Student: The site on this DUF1566 domain-containing protein from a Methylococcaceae bacterium mixes aromatic and aliphatic side chains with arginines. How does a minibinder cover the greasy parts while satisfying the charged ones?

Target sequence: MTIKKTILIGSLFLIFSVMSSQSSAARIVLPLCADYFKKQPEGRYQVNEKGTVYDTQTGLTWFRCNIGEQVDSNGGCQGRATRFTWTEAQKFAPTAELAGLSGWRVPTVDELKEINETECRNPSIDSRVFPTIKGDIYWSSEENFWIGVFAWGVFFYNKSDFSRHRKDTPYFLMLVRD

Starting binder: MTKFEQIKEAYYPRLDALDAALREAQDAAAAGRGDPNAPGDVMDLFNELFDELTRLLQEAFREEEARQQ

A model of the two together, with the target as the first chain:
């Protein structure tokens, strides 16, 4: 199969064609989640000053901050988020000691989708509760069944979108515990 | 090079190009430039390309099984 030359040209052409040929139909632009949640009730999440978030809808406890950040004296998040390859994330999570707790794990796709907002964007999350989460890709614990060098991530930019990514690409990480 | 390796070598540069396009769209959106929907649109293209790659690898796997019978 002699595909190198054709695929290189086809890849560039496909990217350019789709970007330049997108429909001109009017599309809804979702509000920023920071603005959206100014008008939404509180009560789903119980935020702890040590940097945990209990989600009363799922019974899960999240670490409030991106991994790589530190909880400050007010329970907020400071510092810089760290990116992980998928394998690094899976190895790190069970060793984590966060907010005085152990038993942390990488969330599943469905768990990330539970906190990924569908009516606002960028980042598509309640920023009152998760103040430093980025409008970017976060690793899940789930491998792709067919192509094991890929794993699932969730894109916290808009909607509850999820995507498959090469495991050796570094992305952001949130941790959850039961 | 196996058929599996040829397919991956042909498709991985395209996945890299889409990843770069996603970062550009995210940077533009963060700066208040461009279409706020563009990062999601690029992600949709990424998933479409991944589905195509998956189909080709599945086909190559089935062809290899048939040859070994």
């Amino acid at each position: 199969m002699t595909i190198k030359k054709t695929i290189l040209i086809g890849s560039l052409f496909l990217i350019f064609s789709v970007m330049s040929s997108q429909s001109s139909a009017a599309r809804i632009v979702l509000p920023l989640c920071a603005d959206y949640f100014k008008k939404q009730p509180e009560g789903r999440y119980q935020v702890n000053e040590k940097g945990t978030v209990y989600d009363t809808q799922t019974g899960l406890t999240w670490f409030r901050c991106n991994i790589g950040e530190q909880v400050d004296s007010n329970g907020g998040c400071q510092g810089r988020a760290t990116r992980f390859t998928w394998t690094e994330a899976q190895k790190f999570a069970p060793t984590a000691e966060l907010a005085g707790l152990s038993g942390w794990r990488v969330p599943t796709v469905d768990e990330l989708k539970e906190i990924n907002e569908t009516e606002c964007r960028n980042p598509s999350i309640d920023s009152r509760v998760f103040p430093t989460i980025k409008g970017d890709i976060y690793w899940s614990s789930e491998e792709n069944f067919w192509i094991g060098v890929f794993a699932w991530g969730v894109f916290f930019y808009n909607k509850s979108d999820f995507s498959r990514h090469r495991k050796d690409t570094p992305y952001f990480l949130m941790l959850v515990r039961d | 090079m196996t058929k599996f390796e040829q397919i991956k070598e042909a498709y991985y540069p395209r996945l890299d190009a889409l990843d770069a396009a996603l970062r550009e769209a995210q940077d533009a959106a963060a700066a208040g430039r461009g279409d706020p929907n563009a990062p999601g649109d690029v992600m949709d293209l990424f998933n479409e390309l991944f589905d195509e790659l998956t189909r080709l690898l599945q086909e190559a796997f089935r062809e290899e099984e048939a040859r070994q019978q």

Tutor: It starts with two helices and their connecting loop laid across the target's W146, F150, F155 and Y157, while its aspartates pair with the target's R27, R164 and R166. Structures and outcomes alike are computed: a prediction, rather than a measurement, settles each comparison.

Student: Is it true that D35→W makes the binder poorer than the starting design?

Tutor: Yes, it is predicted to be far poorer. D35, in the binder's loop, only grazes target R27, yet with tryptophan there the binder cannot be placed reliably. That faint contact doesn't explain the drop; perhaps the loop cannot accommodate a bulky ring.

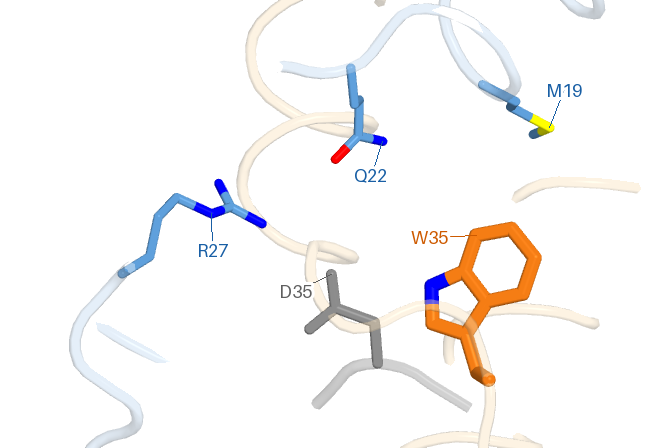
D35→W near target M19, Q22 and R27, with the variant overlaid on the earlier pose, the old side chain gray, the new one orange and target residues blue. In every panel, a dashed line is a polar contact in that particular model; the description keeps to bonds found in a majority of the models.

Student: Is F50→R a good or bad idea for binding?

Tutor: Bad; predicted binding drops. F50, on the binder's second helix, lies against target F150 and R164. Arginine still touches R164 and hydrogen-bonds to its backbone and to target S163 and H165, but it leaves F150. The new bonds apparently don't repay the lost aromatic packing.

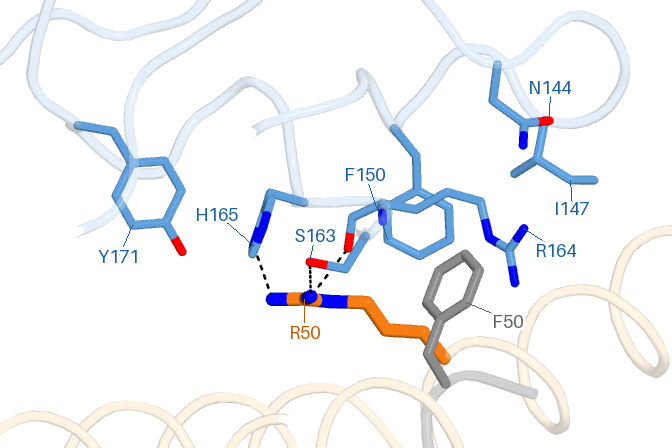
F50→R among target F150, S163, R164 and H165.

Student: Is the N37→E version a better binder?

Tutor: Yes, it is modelled as better, and becomes the best design so far. At the start of the second helix, N37 rests against target R27 and hydrogen-bonds to the backbone of target I28. Glutamate instead meets target V29 and bonds to target N158. The binder also shifts, bringing its F46 and N47 into contact with target R164, so the benefit may come from longer reach, the new seating or both.

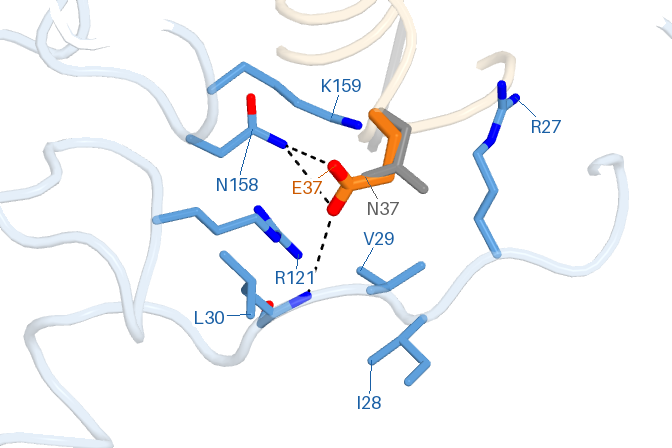
N37→E with target R27, I28, V29 and N158.

Student: With E37 carried forward, should F61→L count as a downgrade?

Tutor: Yes, a predicted downgrade. F61, late in the second helix, leans on target W146, whereas leucine finds no lasting partner. A broad aromatic ring probably reaches the tryptophan where the smaller side chain cannot.

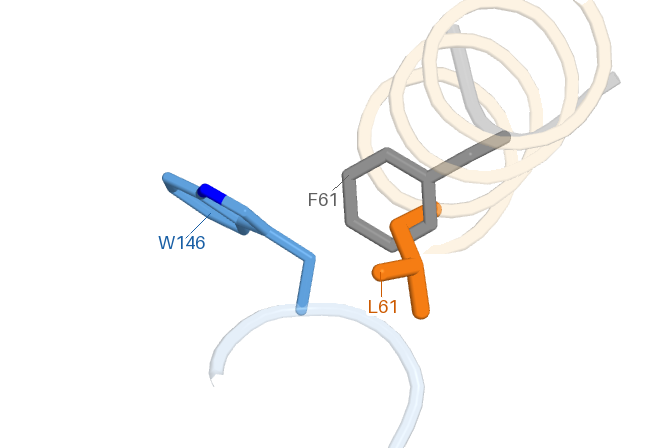
F61→L beside target W146.

Student: If we make L15→I, do we lose affinity?

Tutor: Yes, computed affinity falls. On the first helix, L15 only brushes target F150, and isoleucine actually sits more firmly against it. However, binder N47 loses its hydrogen bond to target R164, and binder F50 leaves target N144. Isoleucine branches close to the backbone, which may disturb how the helices sit.

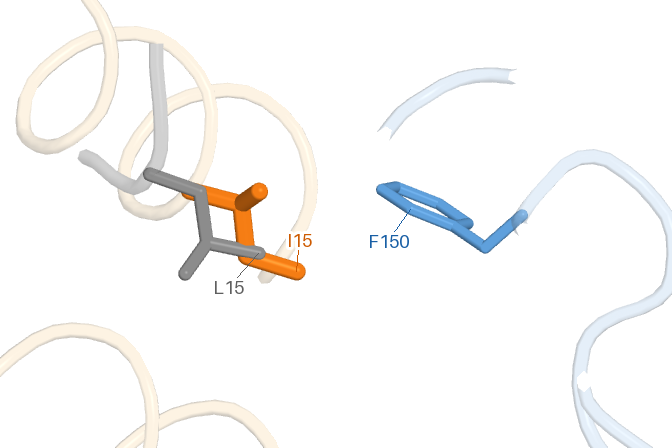
L15→I beside target F150.

Student: Does the D51→A variant bind more poorly than the best design so far?

Tutor: Yes, according to the prediction. D51, on the second helix, forms a salt bridge with target R164; alanine makes no consistent contact. Although alanine generally suits helices, the charge pairing seems to be worth more here.

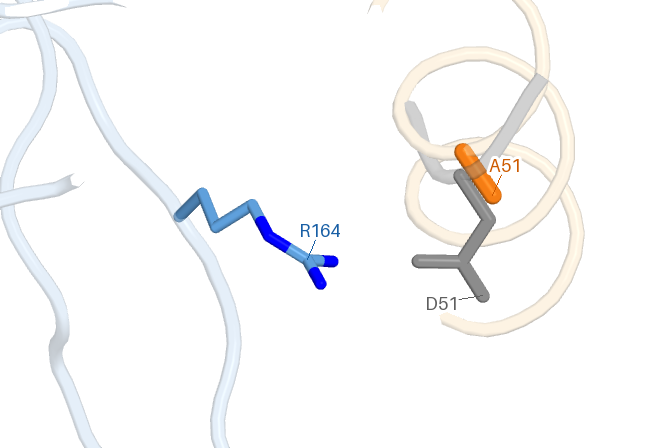
D51→A beside target R164.

Student: What about P39→F: helpful or harmful?

Tutor: Very harmful; expected binding drops steeply. P39, early in the second helix, nestles against target F155 and Y157. With phenylalanine, no dependable arrangement of the complex emerges, so there are no new contacts to interpret. Plausibly, proline's compact ring fits a space too tight for phenylalanine, or helps shape the start of the helix.

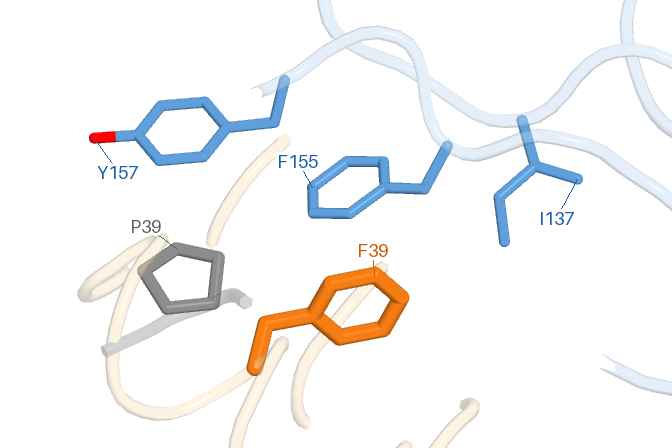
P39→F with target I137, F155 and Y157.

Student: Does Q26→N give a better binder?

Tutor: No, a much poorer one in the model. Q26, on the first helix, touches target F155. Asparagine keeps that contact and adds a hydrogen bond to target D136. But binder D35 loses a salt bridge with target R27, binder P36 and E37 leave target V29, and binder D44 approaches the like-charged target D161. Accommodating the shorter amide may cost better interactions elsewhere.

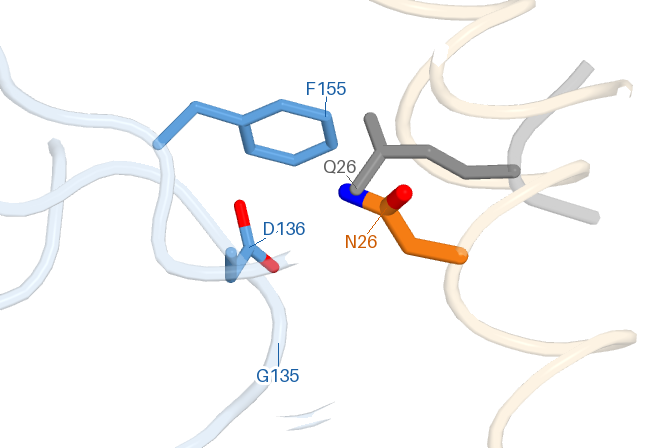
Q26→N with target G135, D136 and F155.

Student: Should we consider Q58→G a step down?

Tutor: Yes, a large predicted step down. Q58, on the second helix, lies against target W146, while glycine merely skims target I147. Binder M43 and F46 also lose packing against target S163 and R164, respectively. Removing the side chain probably takes away a well-matched partner for the tryptophan, and glycine's flexibility may loosen the helix.

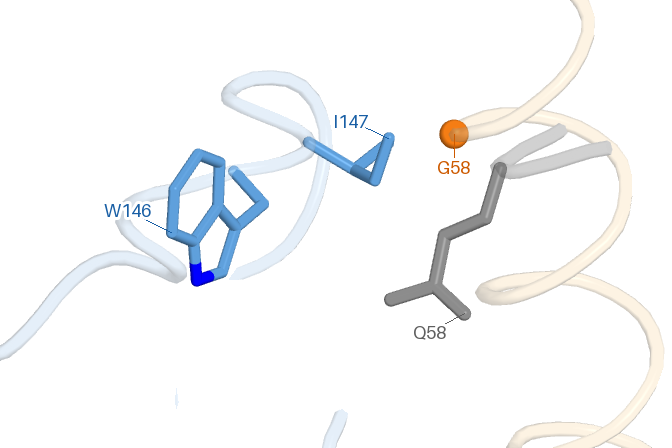
Q58→G near target W146 and I147.

Student: Does T54→I cost us affinity?

Tutor: Yes, modelled affinity declines. T54, a helical turn before Q58, also contacts target W146. Isoleucine engages target I147, F150 and R164 instead, and binder L15 and D19 pick up target R166. The added contacts apparently don't make up for leaving the tryptophan and rearranging the interface.

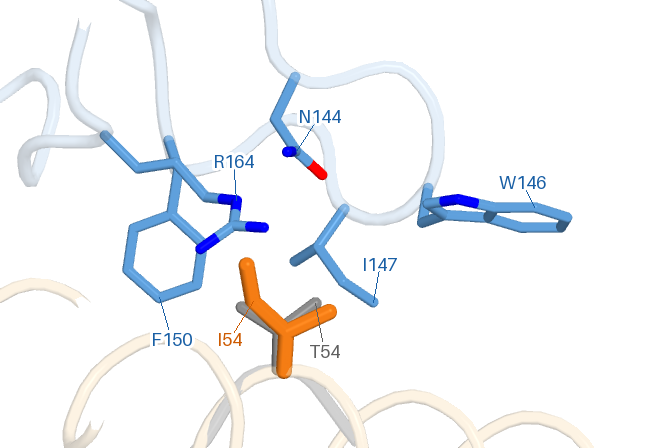
T54→I among target W146, I147, F150 and R164, with the old binder overlaid on the new pose.

Student: Is it true that Q58→L weakens binding?

Tutor: Yes, predicted binding is weaker. Leucine touches target W146 as glutamine does, but binder Y12, Q26 and F46 lose their packing against target I147, F155 and R164, respectively. The penalty is smaller than with glycine, suggesting that bulk helps at this position but that glutamine's shape or polarity matters too.

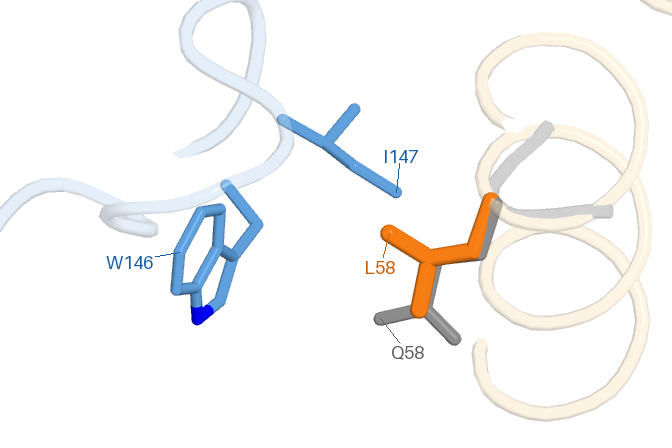
Q58→L near target W146 and I147, with the old binder overlaid on the new pose.

Student: Is M43→W a good or bad substitution?

Tutor: Bad; computed binding falls sharply. M43, on the second helix, fits against F155, S163 and H165 on the target's strands. Tryptophan keeps the latter two but trades F155 for target F162, while binder P36 loses target V29. Flexible methionine likely follows this surface better than a large, rigid ring does.

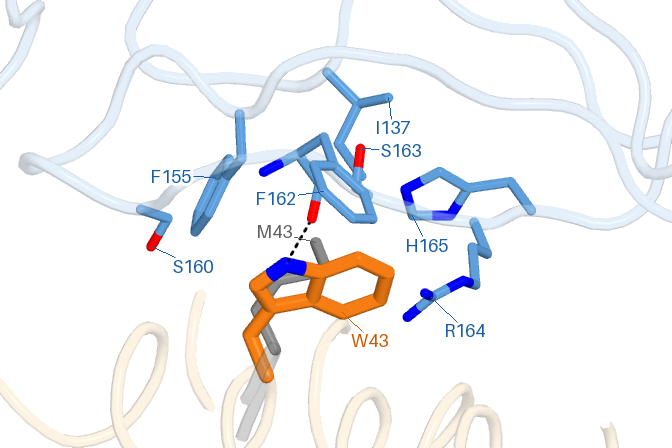
M43→W among target F155, F162, S163 and H165.

Student: Does E37→Q improve on the best design so far?

Tutor: No, they are predicted to be on par, so E37 stays. Glutamine gives up target V29 and N158 for a hydrogen bond to the backbone of target I28. The negative charge therefore seems dispensable. Since the original asparagine makes that backbone bond too, the extra length shared by glutamate and glutamine is the likelier advantage.

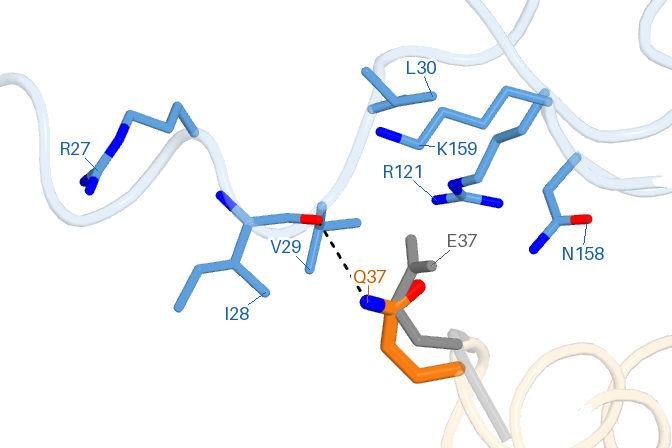
E37→Q with target I28, V29 and N158.

Student: Would F46→Y be a downgrade?

Tutor: No, a predicted upgrade, and it joins E37 in the best design so far. F46, midway along the second helix, rests against target R164. Tyrosine hydrogen-bonds to that residue's backbone and packs against target H165. Binder Q26 also regains a bond to the backbone of target G135, though that happens in several poorer variants too. The gain more plausibly comes from adding a hydroxyl with a partner while keeping the ring.

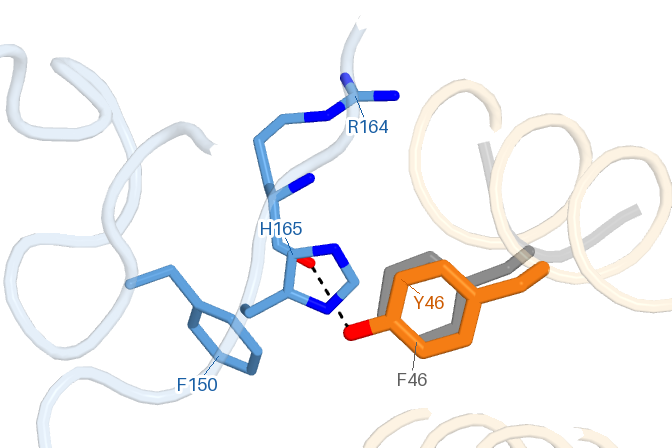
F46→Y with target F150, R164 and H165.

Student: If we make T54→I with Y46 in place, do we lose affinity?

Tutor: Yes, expected affinity falls in this trial too. Isoleucine again abandons target W146, here for target F150 and R164. The binder shifts, and its M43 loses target S163 and H165. Similar results in both backgrounds suggest that the smaller, more polar threonine better preserves the overall fit.

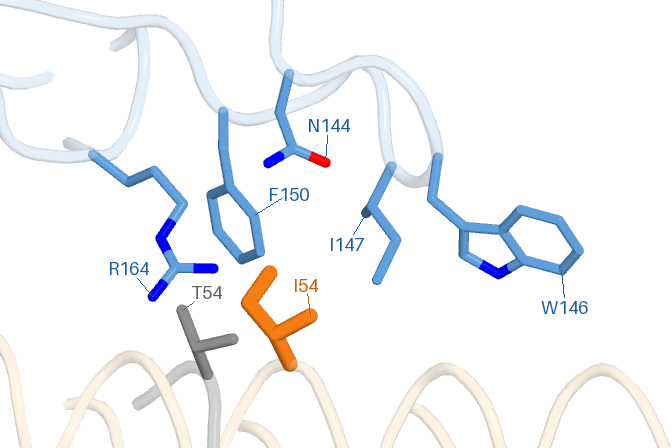
T54→I with target W146, F150 and R164.

Student: And P36→I: good or bad for binding?

Tutor: Neither; predicted binding holds steady, and P36 stays. This loop residue hydrogen-bonds to target Y157 through its own backbone. Isoleucine preserves that bond and adds contact with target R121, without evident benefit. The position may be tolerant because the bond doesn't involve its side chain.

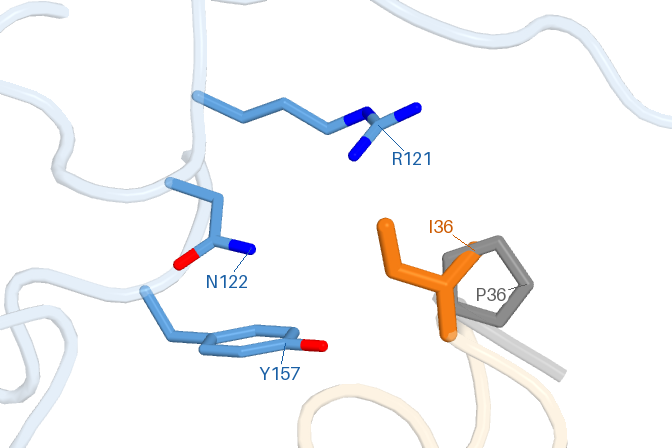
P36→I near target R121 and Y157.

Student: Which design comes out best overall?

Tutor: The one carrying N37→E and F46→Y. It is predicted to bind far better than the start, with a confidently modelled interface.

Its sequence: MTKFEQIKEAYYPRLDALDAALREAQDAAAAGRGDPEAPGDVMDLYNELFDELTRLLQEAFREEEARQQ

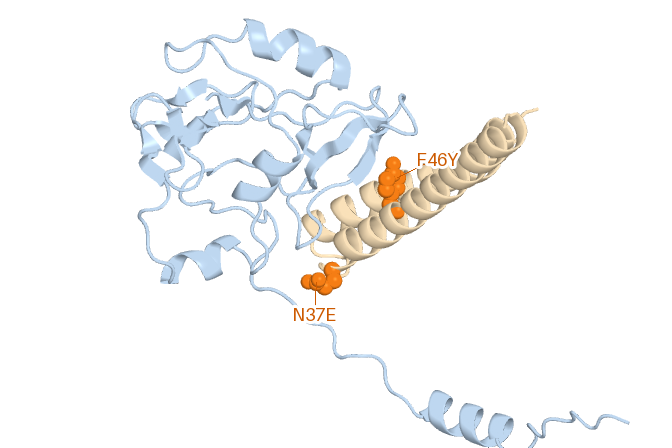
The whole final complex, with the target pale blue, the binder pale orange and the substituted side chains E37 and Y46 as orange spheres.

Student: So what does this target want from a binder?

Tutor: The predictions favor closely fitted packing along the binder's second helix: compact P39 against target F155 and Y157, flexible M43 across the strands, and aromatic F50 against target F150. Tyrosine at binder position 46 adds a hydrogen bond to the target's backbone. Target W146 is best served by a small polar threonine, a glutamine and an aromatic ring, at binder positions 54, 58 and 61.

Around that packing, they favor leucine at binder position 15, glutamine's length at 26, and an acid at 51 facing target R164. Binder position 37 prefers a long polar side chain; in the final design, its glutamate forms a salt bridge with target R121. Binder position 36 accepts proline or isoleucine.

They argue against bulky aromatics at binder positions 35, 39 and 43, arginine at 50, isoleucine at 15 or 54, and glycine at 58. Above all, judge each new contact by what the rest of the interface gives up to make it.